The target was thioredoxin from Bacillales: MEAVTTLTALQDRIADSDQLLVYVSHPTCSVCHSLKPQVEEMLTEFPDIEAVAIDSDQVPEIAGAYSIFTVPVVLFFLDGRETLRRARFVPIGELTHQLERLQEMRG

The starting binder was a nanobody: QLQLVESGGGLVQAGGSLRLSCTASGSANSMGWFRQGPGKEREFVASIEVGGGRTYYVDSVKGRFTISRDNAKNTLYLQMNSLKSEDTAVYYCAALQYLYDGDVVHWGKGTRVTVSS

The predicted pose of the binder on its target:
């Protein structure tokens, strides 16, 4: 999963991608460490979804810009618009189902 | 629809203290404070997980601000000590609610804090 190191770079990727998953974390978050490989494995089922990771300690302004209370957060953007957000303890089966539904809406 | 009502804002001299409150009409999974100073973007201040009590603070307020929650009253607090002029802002209570079809963020209307020198 590609790392993004500035808010501007993140916003550019959101604008430039048809489907973008954003993984918000920081290095000392044990839940983030456990969830990230599960998200990466899930994404192998969605070849059209681009994904980026962003470190909320490295880019603290993301919290104000995207209303981040805690980590991890999975944000999903369709055509530059946030359509799904899941925070903290994210069951992968639920996330997979939600992404499948959102992809069906695109056709 | 989850409603959030802030109180406790006002005018205070630098070095002083103020305690903000936010009462929620229902349950949330995380609650927090954000603020927007004059001519600035909204910024994160502090948050607390309702279930585990884990807290997080922006560096500029660490050691001066304390977030806490009264679970019985469904009320969030922000104790602000050693206030500085740069703490002048509208403070917003926010709540994160985990829902099956995706998590939702709710916002209060804000309470104004003015720190005079």
């Amino acid at each position: 999963m590609e790392a993004v190191t500035t808010l501007t770079a993140l916003q550019d990727r959101i604008a430039d991608s048809d489907q973008l998953l954003v993984y918000v974390s920081h290095p000392t978050c044990s839940v983030c460490h456990s969830l990230k490989p599960q998200v990466e494995e899930m994404l192998t089922e969605f070849p059209d979804i681009e994904a980026v990771a962003i470190d909320s300690d490295q880019v603290p302004e993301i919290a104000g810009a995207y209303s981040i209370f805690t980590v991890p957060v999975v944000l999903f953007f369709l055509d530059g618009r946030e359509t799904l957000r899941r925070a903290r303890f994210v069951p992968i089966g639920e996330l997979t189902h939600q992404l499948e539904r959102l992809q069906e809406m695109r056709g | 629809q989850l409603q959030l009502v802030e109180s406790g804002g006002g005018l205070v001299q630098a070095g002083g203290s103020l305690r903000l409150s936010c009462t929620a009409s229902g349950s949330a999974n995380s609650m927090g404070w954000f603020r927007q100073g004059p001519g600035k973007e909204r910024e994160f201040v502090a948050s607390i997980e309702v279930g585990g009590g884990r807290t997080y603070y922006v560096d500029s307020v660490k050691g001066r601000f304390t977030i806490s929650r009264d679970n019985a009253k469904n009320t969030l607090y922000l104790q602000m000590n050693s206030l500085k002029s740069e703490d002048t802002a509208v403070y917003y209570c926010a709540a994160l609610q985990y829902l099956y079809d995706g998590d939702v963020v709710h916002w209060g209307k804000g309470t104004r804090v003015t720190v005079s020198s």

All structures and outcomes here were computed by a model, and none was measured experimentally. Numbering is sequential along each chain rather than by an antibody scheme, and residues belong to the binder unless marked as the target's.

The site comprised a target loop from Ser67 to Thr70, a strand from Leu84 to Ala87, the following loop with Arg88, and parts of nearby helices. The binder's Ser30, Phe34, Ser47, Ala94, Leu96 and Val105 gathered around target Phe69. Its Glu49, Asp101 and Asp103 formed salt bridges with target Arg88, Arg101 and Arg86, respectively. Each trial edited the incumbent, the best design so far.

## Trial 1: positions 30, 54 and 103

Ser30His in CDR1, Arg54Ser in CDR2 and Asp103Thr in CDR3 came out far behind the start in the prediction. The model could not place the variant confidently. Asp103 had paired with target Arg86 and hydrogen-bonded to the backbone of target Arg85 and Ala87. Neutral threonine cannot form that salt bridge, a plausible cost, although the other edits may have contributed.

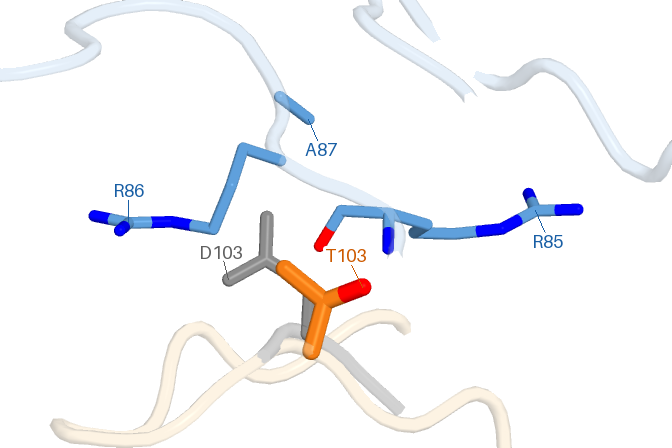
Asp103Thr overlaid on the incumbent's pose near target Arg85, Arg86 and Ala87, with the old side chain gray, the new one orange and target residues blue. These views use one predicted model apiece and draw its polar contacts as dashes; some don't hold up in repeat predictions, and the text doesn't count them.

## Trial 2: positions 30, 49 and 96

With Ser30Ile, Glu49Arg and Leu96Lys, the nanobody was far less likely to bind, by the model. No reliable complex emerged. Glu49 in CDR2 had bonded to target Thr70 and Arg88, while Leu96 in CDR3 lay against target Phe69. The edits probably set like charges together and put a charge into a nonpolar contact.

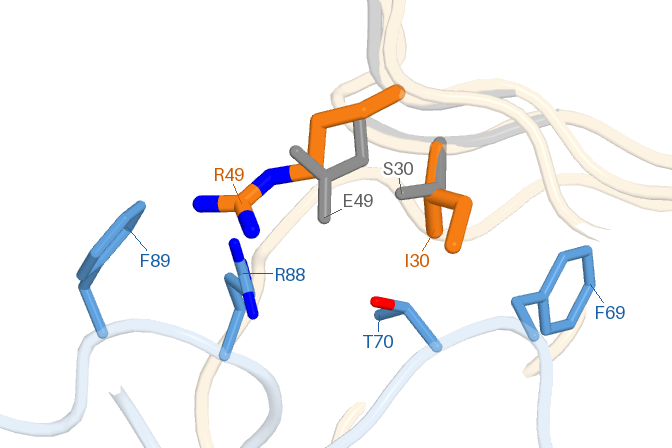
Glu49Arg and Ser30Ile overlaid on the incumbent's pose near target Phe69, Thr70 and Arg88.

## Trial 3: positions 100 and 105

Tyr100Pro and Val105Ile, both in CDR3, raised predicted affinity and were carried forward. Proline preserved the backbone hydrogen bond to target Gln98. Isoleucine stayed against target Phe69 and Arg85 but lost valine's contact with target Ser67, and Tyr98 came away from target Ala87. The contacts alone did not explain the gain, though proline may have stiffened the loop or isoleucine filled its space better.

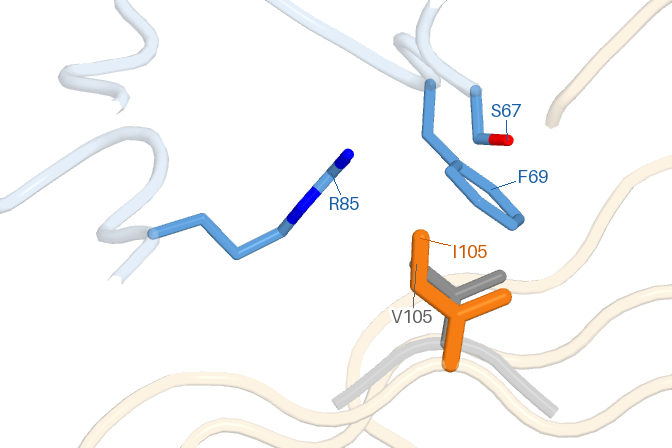
Val105Ile beside target Ser67, Phe69 and Arg85.

## Trial 4: positions 49, 100 and 103

Glu49Asp, Pro100Asp and Asp103Ile fell far behind the incumbent in the prediction. The binding position became uncertain. Isoleucine removed the charge that had paired with target Arg86, and the shorter Asp49 may have reached target Arg88 poorly. Any loop restraint from Pro100 was also gone.

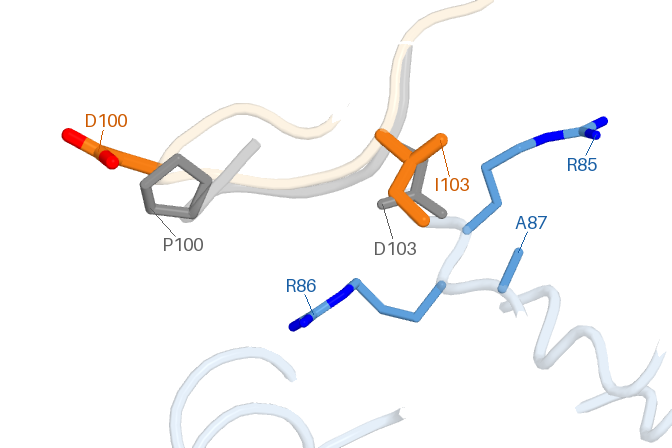
Asp103Ile and Pro100Asp overlaid on the incumbent's pose near target Arg85, Arg86 and Ala87.

## Trial 5: position 30

Ser30Val alone made the design more likely to bind, by the model, and it became the incumbent. Both side chains rested against target Phe69. Valine offers a branched nonpolar surface where serine has a hydroxyl, which probably suited the aromatic ring better. With no accompanying edit, the gain belonged to this position.

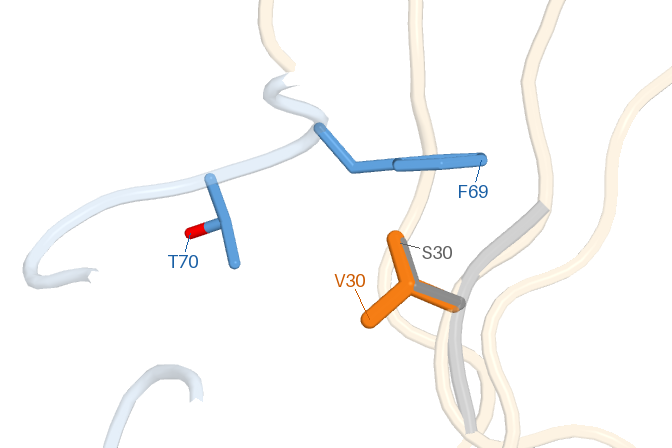
Ser30Val beside target Phe69 and Thr70.

## Trial 6: positions 54 and 103

Arg54Asp with Asp103Tyr gave much lower predicted affinity. The model found no convincing placement. Arg54 had sat near the like charge of target Arg88, so an acid there might have eased repulsion. Any such benefit was apparently outweighed, perhaps because bulky, neutral tyrosine could not replace Asp103 against target Arg86.

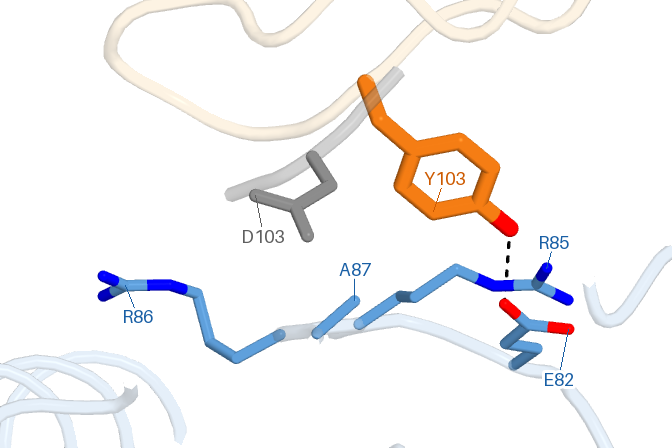
Asp103Tyr with target Glu82, Arg85, Arg86 and Ala87.

## Trial 7: positions 56 and 96

The prediction put Tyr56Glu and Leu96Ile far behind. In the incumbent, Tyr56, beside CDR2, leaned on target Thr70 and hydrogen-bonded to it, whereas glutamate only grazed target Phe69. Ile96 lost leucine's close fit to that ring. Arg54 gained a hydrogen bond to target Thr70 as Glu49 lost one. Looser packing at both edited positions was a likely cause.

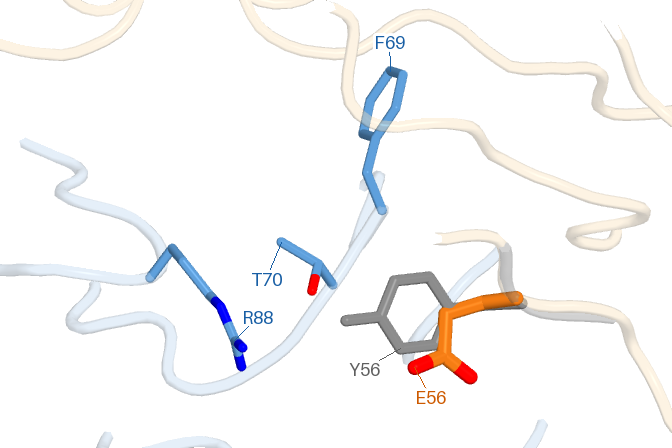
Tyr56Glu near target Phe69, Thr70 and Arg88.

## Trial 8: positions 30 and 49

Val30Asp and Glu49Arg left the binder less likely to bind, by the model. Asp30 merely brushed target Phe69. Arg49 hydrogen-bonded to target Thr70 and the backbone of target Ala87, but the salt bridge to target Arg88 vanished, as did Tyr56's bond to target Thr70. The new contacts seemingly could not repay the lost charge pairing and nonpolar packing.

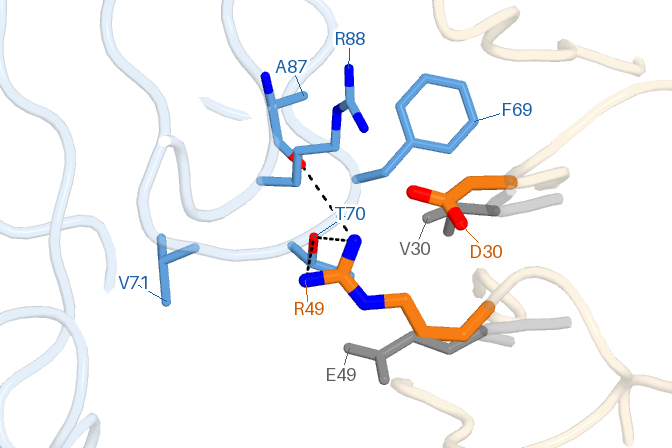
Glu49Arg and Val30Asp among target Phe69, Thr70, Ala87 and Arg88.

## Trial 9: positions 47, 95 and 102

After Ser47Gly, Ala95Lys and Gly102Met, predicted affinity dropped steeply. The complex was too uncertain to read. Ser47, at the base of CDR2, had hydrogen-bonded to the backbone of target Phe69, and glycine lacks its hydroxyl. In CDR3, Ala95 had skimmed target Phe69 and Gly102 the target strand, so long replacements may have lacked room.

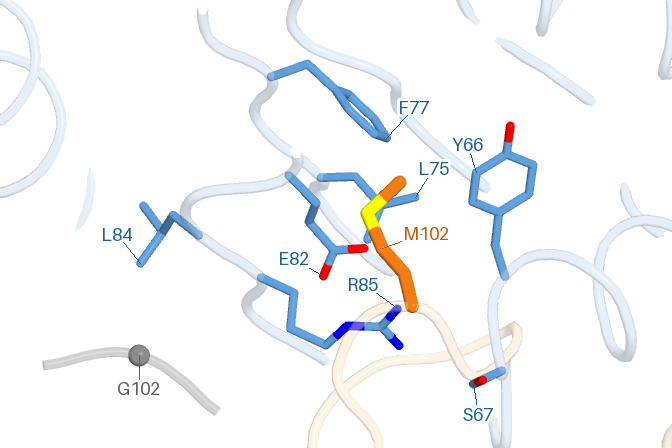
Gly102Met overlaid on the incumbent's pose near target Phe77, Leu84 and Arg85.

## Trial 10: positions 47, 56 and 105

Ser47Gly, Tyr56Arg and Ile105Tyr made binding far less likely, by the model. No dependable arrangement was found. All three original residues had engaged the same target loop, Ser47 and Ile105 at target Phe69 and Tyr56 at target Thr70. A lost hydroxyl, an added positive charge or an oversized ring could each have disturbed that fit.

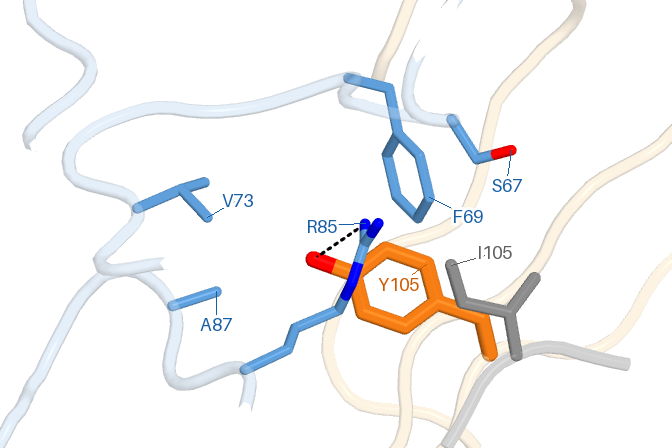
Ile105Tyr with target Ser67, Phe69, Val73 and Arg85.

## Trial 11: positions 31 and 32

Met31Tyr and Gly32Leu, at the end of CDR1, came out far behind in the prediction. The variant had no trustworthy pose. Both original residues had only marginal contact with target Phe69, so lost contacts explained little. Larger side chains may have crowded the nanobody's core or the space for that ring.

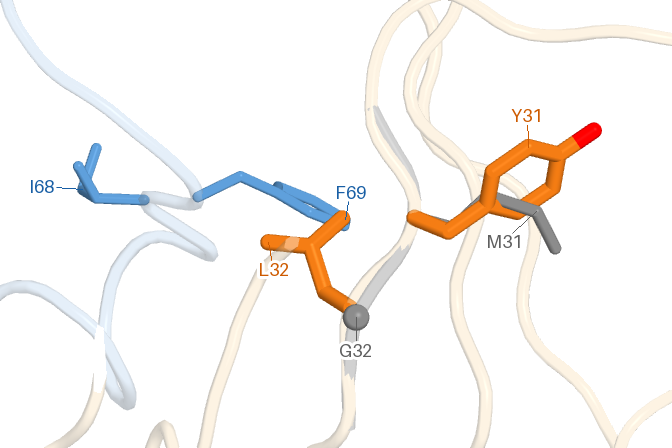
Gly32Leu and Met31Tyr overlaid on the incumbent's pose near target Ile68 and Phe69.

## Trial 12: positions 54 and 98

Arg54Ile and Tyr98Thr left predicted affinity about level, and the incumbent stayed. Isoleucine removed the positive charge near target Arg88. In CDR3, Tyr98 had been back against target Ala87, whereas threonine only brushed target Arg86. Glu49's bond to target Thr70 and Leu96's packing against target Phe69 also disappeared. Reduced repulsion may have offset these losses.

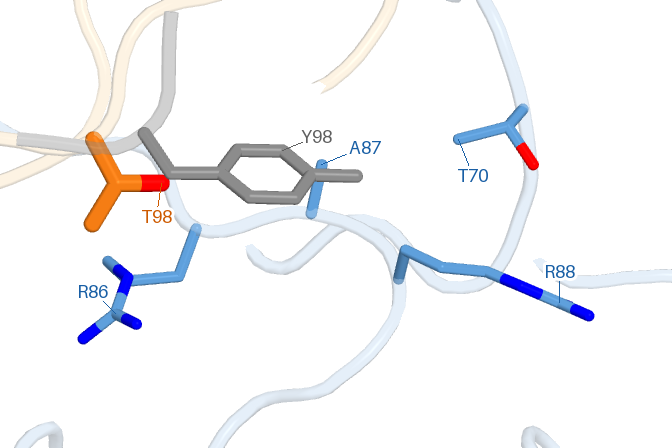
Tyr98Thr near target Thr70, Arg86, Ala87 and Arg88.

## Trial 13: positions 49 and 95

Glu49Asp with Ala95Leu was much less likely to bind, by the model. Its placement on the target was unresolved. Aspartate keeps glutamate's charge but is one carbon shorter, which may have strained the link to target Arg88. Alternatively, leucine may have been too large for the base of CDR3.

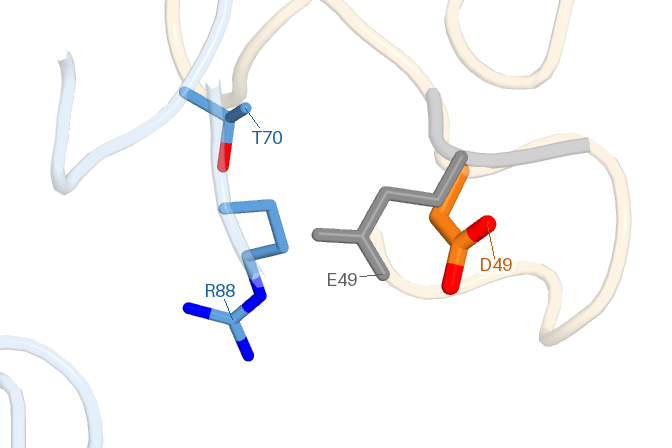
Glu49Asp overlaid on the incumbent's pose near target Thr70 and Arg88.

## Trial 14: positions 54, 95 and 105

Arg54Lys, Ala95Val and Ile105Asn sharply lowered predicted affinity. Polar asparagine made only glancing contact with target Phe69 and Arg85, where isoleucine had packed. Val95 remained peripheral, and Lys54 had no consistent partner. Glu49 lost its bonds to target Thr70 and Arg88, and Arg42 its bond to target Ser67. These losses apparently outweighed new contacts from Tyr98 to target Arg88 and Pro100 to target Arg86.

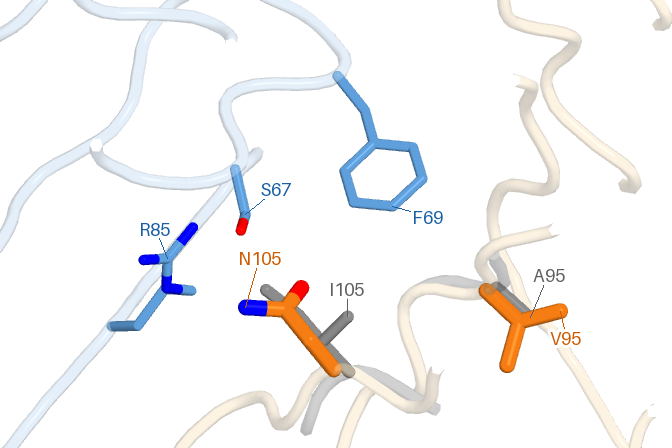
Ile105Asn and Ala95Val beside target Ser67, Phe69 and Arg85.

## Trial 15: positions 30, 52 and 98

Val30Leu, Gly52Ser and Tyr98Thr came out ahead in the prediction, and all were carried forward. The longer leucine reached target Thr70 as well as Phe69. Position 52 in CDR2 still had no stable target contact, and Thr98 gave up tyrosine's packing against target Ala87, which Leu96 now met. Tyr56 switched its hydrogen bond from target Thr70 to Arg88, while bonds from Glu49 to target Thr70 and Arg42 to target Gly64 were lost. Leucine's reach was a plausible reason for the gain, but no variant isolated it.

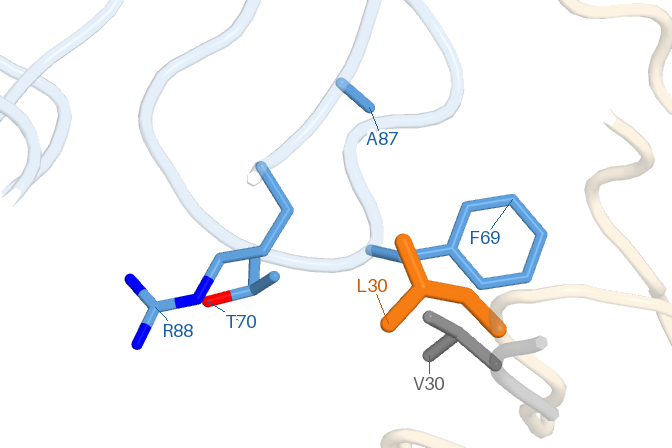
Val30Leu with target Phe69, Thr70, Ala87 and Arg88.

## Trial 16: positions 32, 95 and 102

With Gly32Phe, Ala95Phe and Gly102Ser, the model rated binding far less likely. It settled on no clear complex. Two rings replaced tiny residues at the fringe of target Phe69, probably causing crowding. Serine may also have restricted a backbone shape that Gly102 allowed beside the target strand.

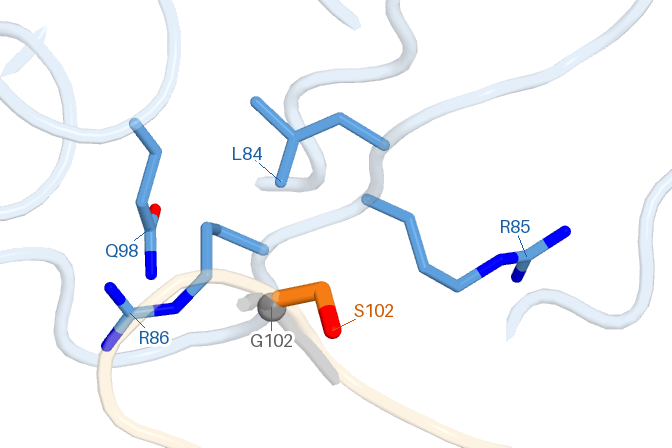
Gly102Ser overlaid on the incumbent's pose near target Leu84, Arg85, Arg86 and Gln98.

## Trial 17: positions 49, 103 and 105

Glu49Tyr, Asp103Gln and Ile105Tyr trailed the incumbent by a wide margin in the prediction. The model could not position the binder reliably. The acids that had paired with target Arg88 and Arg86 were both gone, and Tyr105 may have fitted poorly against target Phe69 and Arg85. These possible costs could not be separated.

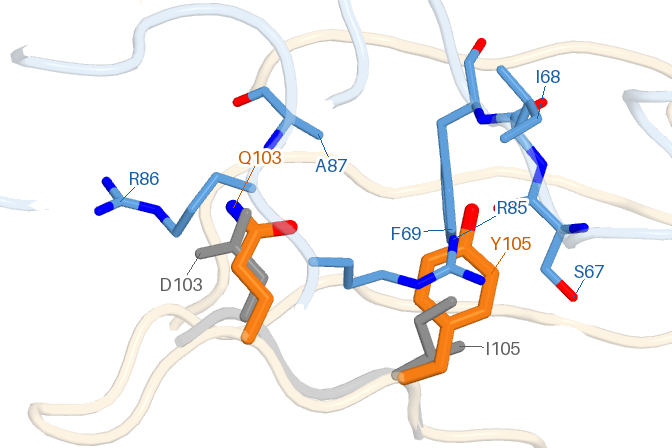
Asp103Gln and Ile105Tyr overlaid on the incumbent's pose near target Phe69, Arg85 and Arg86.

## Trial 18: positions 30 and 102

For Leu30Ile with Gly102Gln, predicted affinity was far lower. Isoleucine still lay against target Phe69 and Thr70, and glutamine, like glycine, only skimmed the target strand. Tyr56, Leu99 and Asp101 even gained hydrogen bonds to target Thr70, Arg86 and Gln98, respectively. The contacts did not account for the drop, though backbone strain at 102 or altered branching at 30 might have.

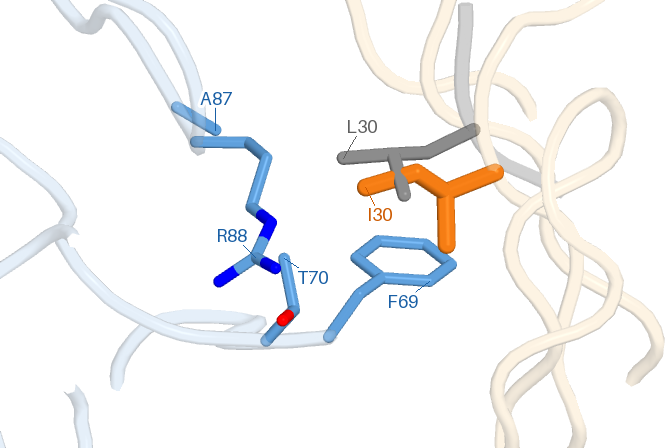
Leu30Ile beside target Phe69, Thr70, Ala87 and Arg88.

## The final design

The best design overall came from trial 15: QLQLVESGGGLVQAGGSLRLSCTASGSANLMGWFRQGPGKEREFVASIEVGSGRTYYVDSVKGRFTISRDNAKNTLYLQMNSLKSEDTAVYYCAALQTLPDGDVIHWGKGTRVTVSS

It differed from the start by Ser30Leu, Gly52Ser, Tyr98Thr, Tyr100Pro and Val105Ile, and came out far ahead of it in the prediction, with a confidently modelled interface.

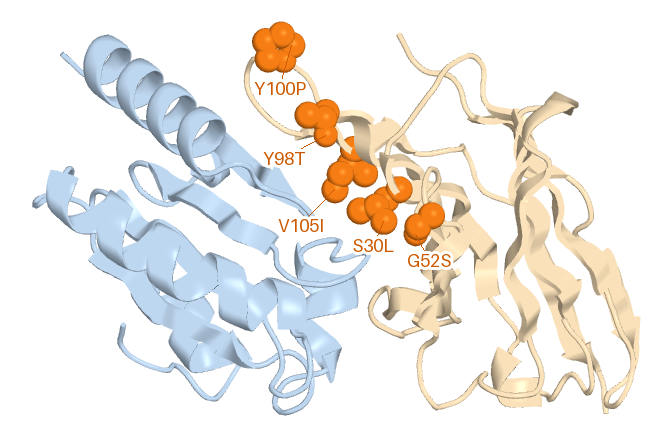
The final complex, with the target pale blue, the binder pale orange and side chains that differ from the start as orange spheres.

## What this target wants from a binder

The predictions favored a largely nonpolar surround for target Phe69, built from Leu30, Phe34, Phe44, Ala94, Leu96 and Ile105. Ser47 bonded to that loop's backbone, and Tyr56 lay against target Thr70. Position 30 gave the cleanest evidence, since valine beat serine on its own. Leu30, Pro100 and Ile105 were favored only within combinations.

They also favored keeping acids opposite the target's arginines: Glu49 for target Arg88, Asp103 for target Arg86 and the adjoining strand, and presumably Asp101, which was never varied, for target Arg101.

Variants fell behind in the prediction when they replaced Glu49 or Asp103, put charge at 30, 56 or 96, placed asparagine or tyrosine at 105, removed Ser47's side chain, or enlarged Gly32, Ala95 or Gly102. Each of these came with other edits, so they are patterns to avoid rather than isolated causes.